Shaping a minibinder for a Porphyromonas DUF695 protein

The starting design is a 72-residue minibinder that rests two helices and a short strand against a DUF695 domain-containing protein from Porphyromonas. All structures here are predicted, and each outcome comes from comparing computed interfaces, not from measurement.

Target sequence: MAKVSDEMLTVLLEGEHNPELMRFLLVRKELMPHLETGKYPYRIEIRWAYEGDRRGMPADAVGAEMEAFETALSPALERNKLALLAYSCTGEGLKEWVYYTRNLKAFGETLNTALSDLPQFPLSFEADEDREASMFKEVFALAMDMAQEEE

Starting binder: RRRFPASLSEENLDWLREQLRERLGGEVSRRLAERLLEWLVRHRFSDEADVERALDYVAKAYRRGGQVAFAR

Predicted structure:
């Protein structure tokens, strides 16, 4: 089985309610064929609320903590082919990561183990079944439309 | 440092390209810098600190995936 590509398309967006704020949407470019296998039916949102700066972005120290979280979690999930990062969005005082996983219980166990040596981060979680990857399809289509405007 | 002038000028473009080059450690396409400058102007970035923060995030994104788009 080939490794899923890490290539991301980043879209710089304005704030949803305040055009002076920034949002960064990162979408995994080559993910759809893997989601279409039906092997990853569960969609998990991980959210981290933070105090945004003037443009809605996290301070450097908070950003470094978020990078530590990502570096600990994503390899652990993908090494076992348990879950795939689909997209993330940072801005307006919130960072969200969306994963698709084979198994919710195993996801939680892997997350707890991967984060065991790190500080307690202010994370919240939502899970939903999304067998057709409908949410990813919508986000991917939006990102691709914006990328085409740069042609 | 003086405030970043929010305009579509060659001076601002040259400055922006150098700032991106410093962050990425290599050549930066003129097109990427033009798109970013246009976006910053449209969204009224005029503070050099604001622009430098935006550049930090854009550079991180570019290193992550190598492609950045700018929504209107």

The binder's Ala69 and Ala71 pair backbone to backbone with the target strand carrying Thr10 and Leu12. Binder residues Trp39, Phe45, Ala54, Tyr57, Val58 and Phe70 cover a hydrophobic patch formed by target Leu12, Met22 and Phe24, while charged side chains reach a neighbouring target loop. Each mutant is compared with the template, the best design so far. Below, residues are the binder's unless assigned to the target.

What happens with R31Q, L36I and R72K together? Arg31 hydrogen-bonds to the backbone of target Glu150, Leu36 has no lasting contact, and Arg72 grazes target Glu149. The mutant scores far below the starting design and is dropped. Gln31 only brushes the target, and Ile36 and Lys72 find no partner. The lost hydrogen bond may matter, as may a β-branched isoleucine within a helix, but the effects cannot be separated.

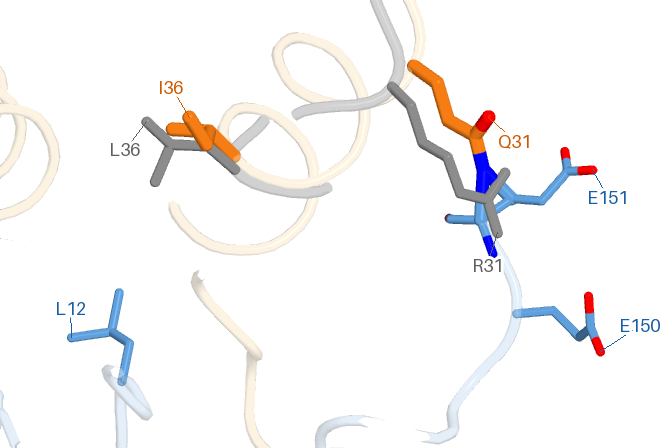
R31Q and L36I with target Leu12, Glu150 and Glu151, showing old side chains in gray, new ones in orange and target residues in blue. Here and below, any dashes link polar atoms that lie close in one sampled model; only those that persist from model to model count as bonds in the text.

What does Q67G do to the loop before the binder's strand? Gln67 lies against target Leu9 and hydrogen-bonds to the target's Lys29 and Thr10 backbone. Computed binding goes up, and this mutant becomes the template. Gly67 hardly meets target Thr10, so the contacts do not explain the gain. Glycine's backbone freedom may let the adjoining strand settle more comfortably.

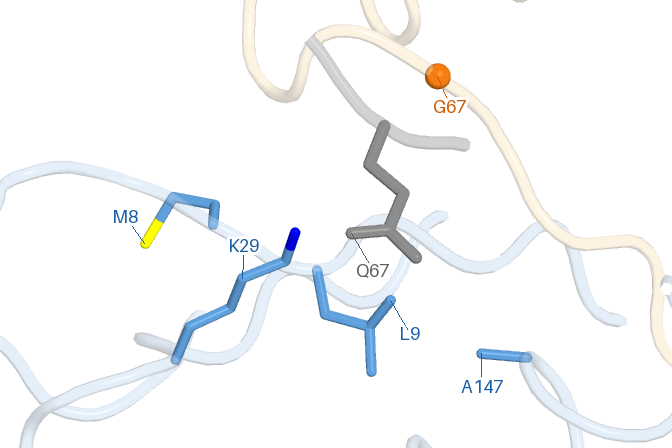
Q67G beside target Met8, Leu9, Lys29 and Ala147.

How does K60R fare? In the template, Lys60 on the third helix has no stable partner. The mutant scores about level and is not kept. Arg60 forms a salt bridge with target Glu67, but such a pairing may be worth little where water competes for both charges.

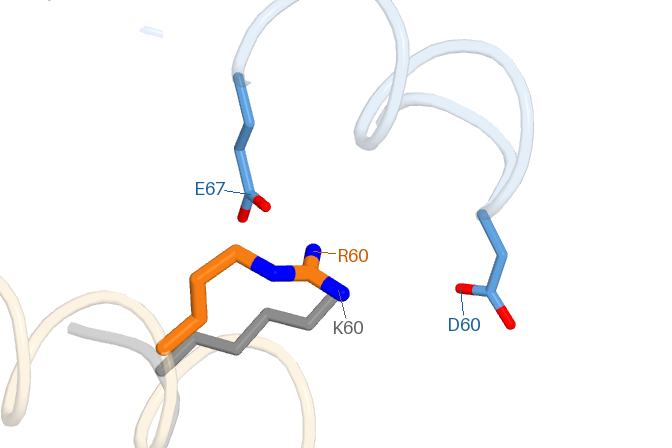
K60R with target Asp60 and Glu67.

What about pairing R64K with V68I? Arg64 rests on target Leu26, while Val68 skims target Thr10, Leu12 and Glu150. This mutant is a better predicted binder, and both substitutions enter the template. Lys64 stays on target Leu26 and adds a salt bridge to target Glu70, though it nears the like-charged target Lys95. Ile68 settles against target Thr10 and Phe24. Either the new charge pair or the fuller packing could be responsible.

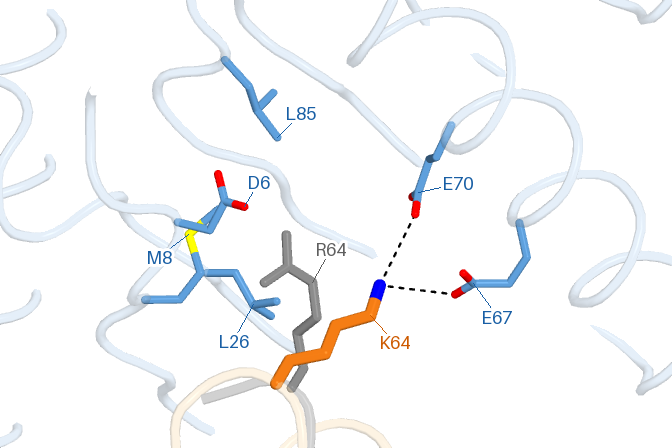
R64K among target Met8, Leu26, Glu67 and Glu70.

Where do R17Q and A54L lead? Arg17, on the first helix, makes no regular contact, and Ala54 sits against target Met22. Computed binding goes down, so the template stands. Leu54 still meets target Met22, but Trp39 and Phe45 lose that residue and Tyr57 loses its hydrogen bond to target Asp53. The leucine probably crowds its neighbours, although this pair alone cannot establish that.

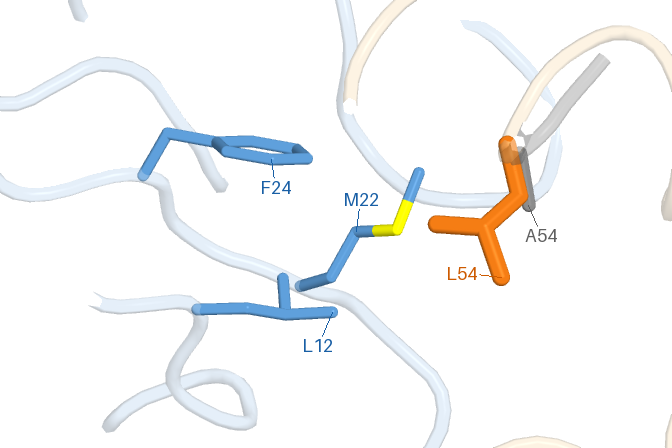
A54L facing target Leu12, Met22 and Phe24.

What is the effect of E27P? Glu27 lies in a loop and does not engage the target. Predicted binding is essentially unchanged, and the substitution is left behind. Pro27 makes no contact either, and the loop appears to accept its stiffer backbone.

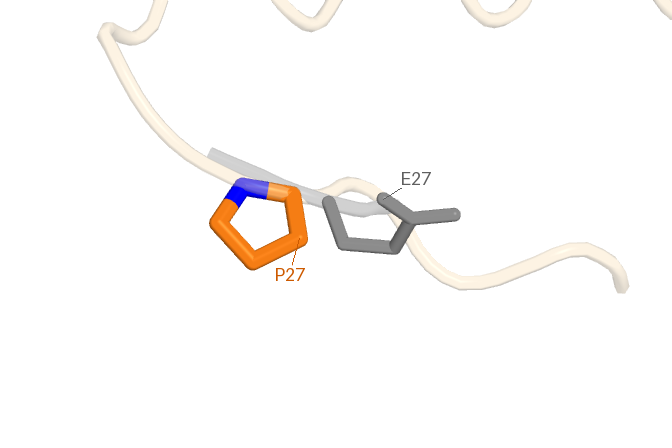
E27P, with no target residue near enough to draw.

How does the strand respond to A69V? Ala69 pairs with the backbone of target Thr10 and Leu12 and touches target Ala147 and Glu150. The mutant scores much like the template, which stays. Val69 preserves these contacts and reaches target Met146, while Arg31 loses a hydrogen bond to the backbone of target Glu151. Valine suits strands and seems to fit, without a net benefit.

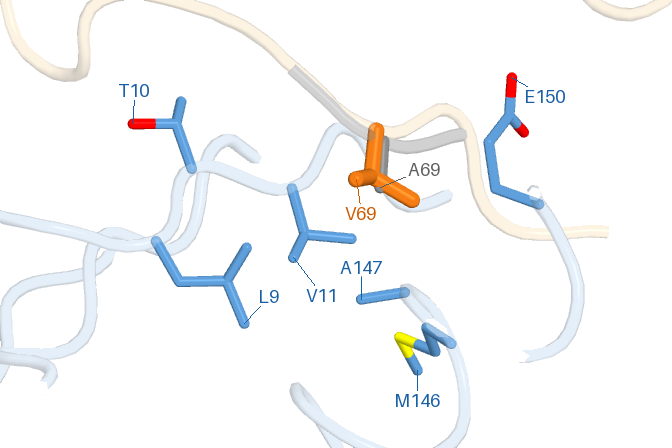
A69V near target Thr10, Val11, Met146, Ala147 and Glu150.

What comes of D50E with Y57H? Asp50 touches target Arg54 and forms a salt bridge with target Arg55. Tyr57 lies on target Phe24 and Met57 and hydrogen-bonds to the target's Asp53 and Pro58 backbone. Computed binding holds about steady, and neither is adopted. Glu50 pairs with both arginines, whereas His57 keeps the packing but loses the hydrogen bonds. Arg53 also gains a salt bridge to target Asp53, so gains and losses may cancel.

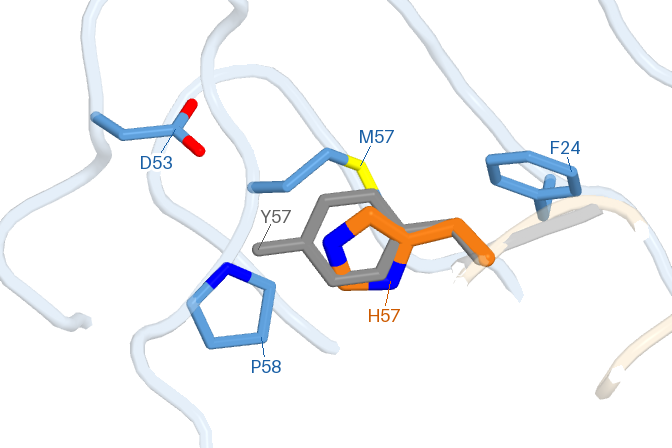
Y57H with target Phe24, Asp53, Met57 and Pro58.

And A54L by itself, replacing the small side chain against target Met22? The mutant is a poorer predicted binder and is discarded. Leu54 touches the methionine, but again Phe45 loses it and Tyr57 loses its bond to target Asp53. The substitution is thus costly without R17Q, probably because alanine leaves the room that the surrounding aromatic rings need.

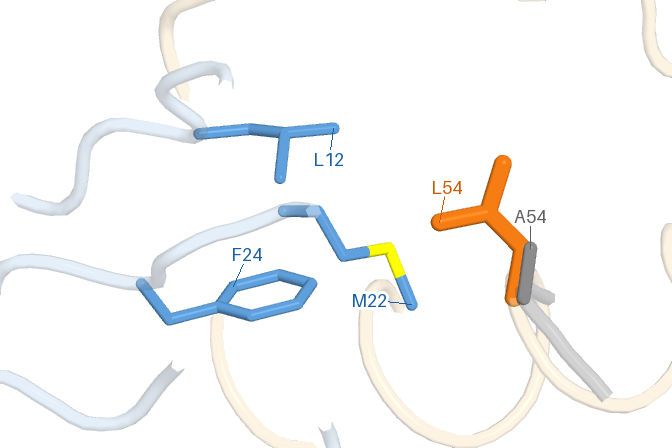
A54L alongside target Leu12, Met22 and Phe24.

What follows from R44K and K64P? Arg44 forms a salt bridge with target Glu20 and a backbone hydrogen bond to target Arg55, while Lys64 engages target Leu26 and Glu70. The mutant roughly ties with the template and is set aside. Lys44 keeps the backbone bond and rests against target Glu20, but Pro64 lets go of the target. New contacts, including Lys60 with target Asp60 and Arg63 with target Met8, may compensate.

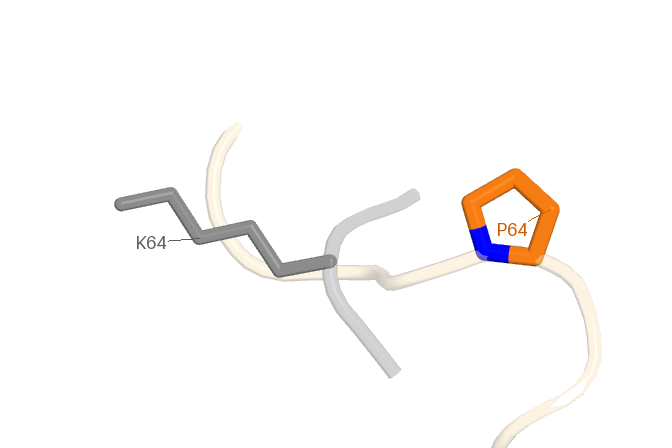
K64P, with the old binder laid onto the new pose and no target residue close enough to show.

What if W39L, A69G and F70L arrive at once? Trp39 spans target Leu12, Leu13, Glu14 and Met22, Ala69 pairs with the target strand, and Phe70 covers target Leu12. Computed binding goes down sharply, and the template is retained. The mutant cannot be placed reliably on the target, so its contacts are unknown. Shrinking two aromatics while loosening the strand plausibly undermines the core of the interface, but no single substitution can be blamed.

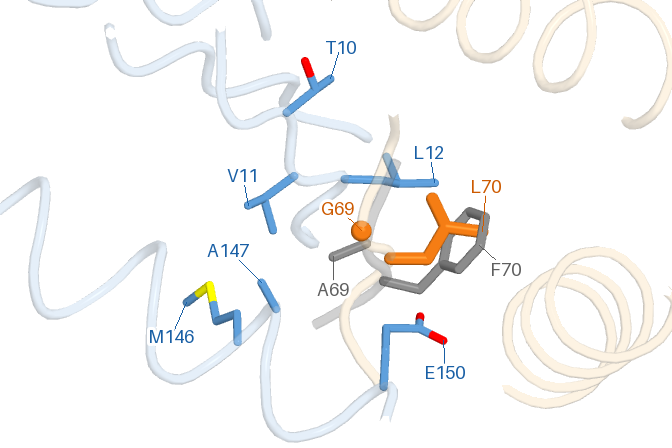
A69G and F70L laid onto the earlier design's pose, near target Thr10, Leu12, Met146 and Ala147.

How do R44D and D50E work out? Arg44 pairs with target Glu20, and Asp50 sits by target Arg54 and Arg55. There is no appreciable change in predicted binding, and neither is carried forward. Asp44 only grazes target Arg55, while Glu50 bridges to both arginines. Asp47 loses its salt bridge to target Arg54, which suggests that the charges mostly trade partners.

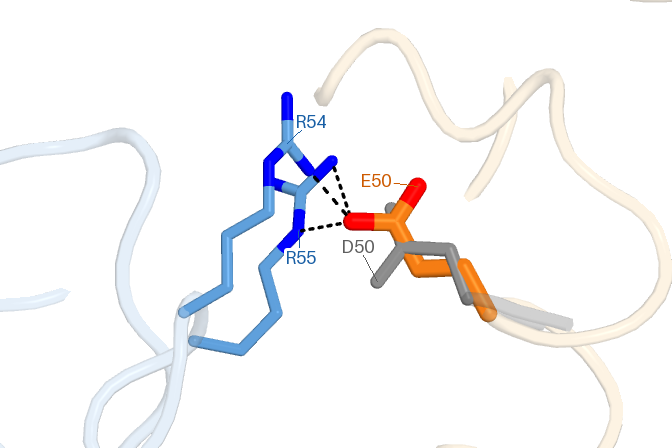
D50E next to target Arg54 and Arg55.

What does the charge reversal R53E bring? Arg53 forms a salt bridge with target Asp60. The mutant scores below the template, so the arginine stays. Glu53 gives up that bridge and lies close to target Asp53, and this acidic part of the target loop likely repels another negative charge.

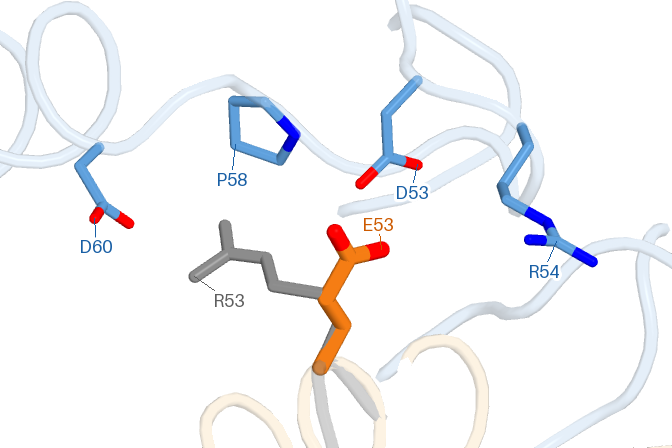
R53E with target Asp53, Arg54, Pro58 and Asp60.

How does R31F compare? Arg31 hydrogen-bonds to the backbone of target Glu150 and Glu151 and leans on the latter. The two designs score about alike, and the template remains. Phe31 lies against target Glu150 without those bonds, suggesting that they are dispensable or that packing can replace them.

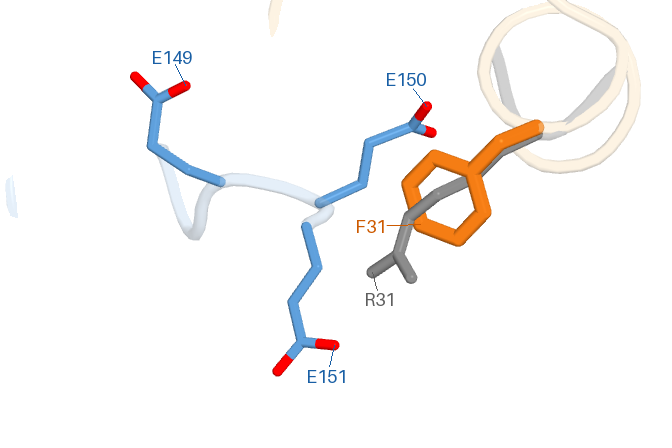
R31F beside target Glu149, Glu150 and Glu151.

What results from combining K60Y, A61F and A69V? Lys60 brushes target Asp60, Ala61 touches target Phe24, and Ala69 sits in the paired strand. The mutant scores above the template and replaces it. Tyr60 hydrogen-bonds to target Glu67, Phe61 spreads across target Phe24, Leu26, Met57 and Thr90, and Val69 adds target Val11. Since A69V alone made little difference, the helix substitutions are the likelier source, perhaps through Phe61 filling a hydrophobic hollow, though neither is tested alone.

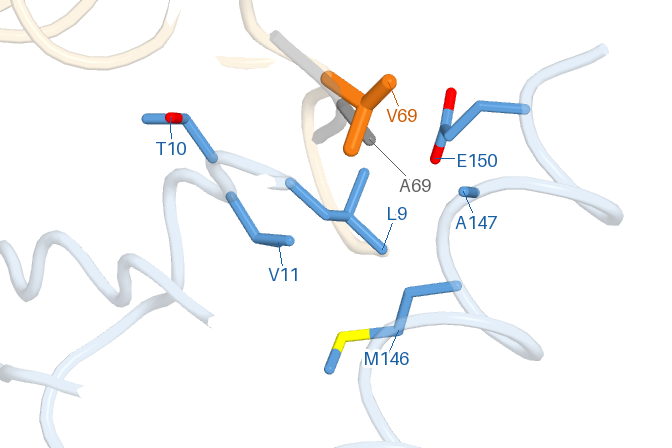
A69V among target Thr10, Val11, Ala147 and Glu150.

What do R35G and F61V change? Arg35 leans on target Glu150, and Phe61 covers the hollow around target Phe24. The mutant is a poorer predicted binder and is not taken up. Gly35 loses touch with the target, and Val61 reaches only target Thr10 and Phe24. The result fits a need for bulk at position 61, but glycine may also weaken the second helix.

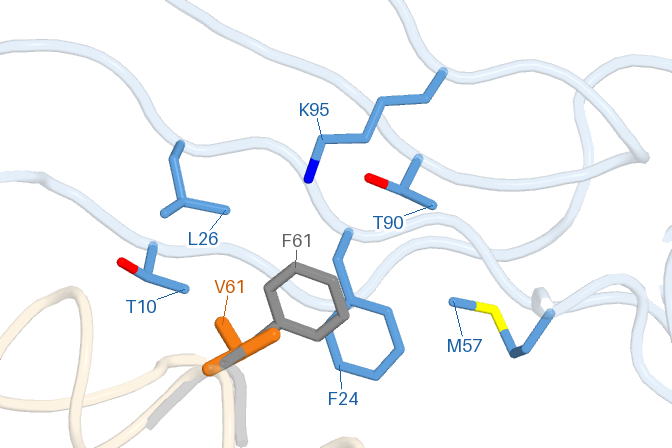
F61V with target Thr10, Phe24, Leu26, Met57 and Thr90.

The best design overall carries K60Y, A61F, R64K, Q67G, V68I and A69V. It scores far above the starting design, and its interface is predicted with confidence.

Final binder: RRRFPASLSEENLDWLREQLRERLGGEVSRRLAERLLEWLVRHRFSDEADVERALDYVAYFYRKGGGIVFAR

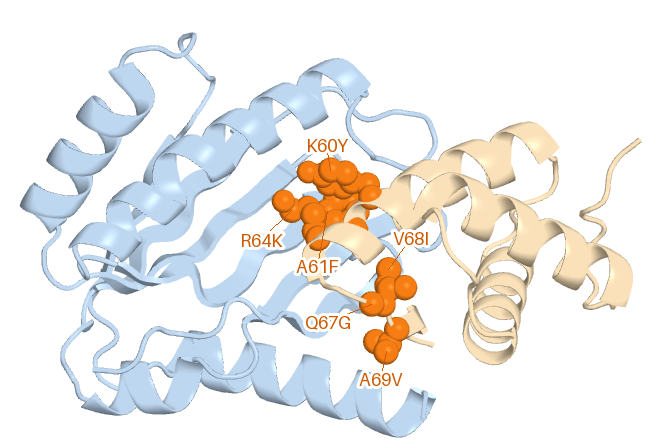
The final complex, with the target in pale blue, the binder in pale orange and side chains that differ from the start as orange spheres.

What, then, does this target want from a binder? The predictions favor a strand at positions 69 to 71 paired with target Thr10 and Leu12, with alanine or valine at 69 and glycine at 67 leading into it. They favor aromatic side chains at 39, 45, 57, 61 and 70 over the target's hydrophobic patch, along with isoleucine at 68, although that evidence comes from contacts and combined substitutions. Position 54 is best kept small.

Around the rim, the predictions favor an acidic residue at 50 facing target Arg54 and Arg55, and arginine at 53 facing target Asp60. Tyr60 and Lys64 suit target Glu67 and Glu70, but an extra salt bridge does not by itself ensure better computed binding. The changes to avoid are bulk at 54, negative charge at 53, and combinations that shrink the central aromatics while putting glycine into a helix or the paired strand.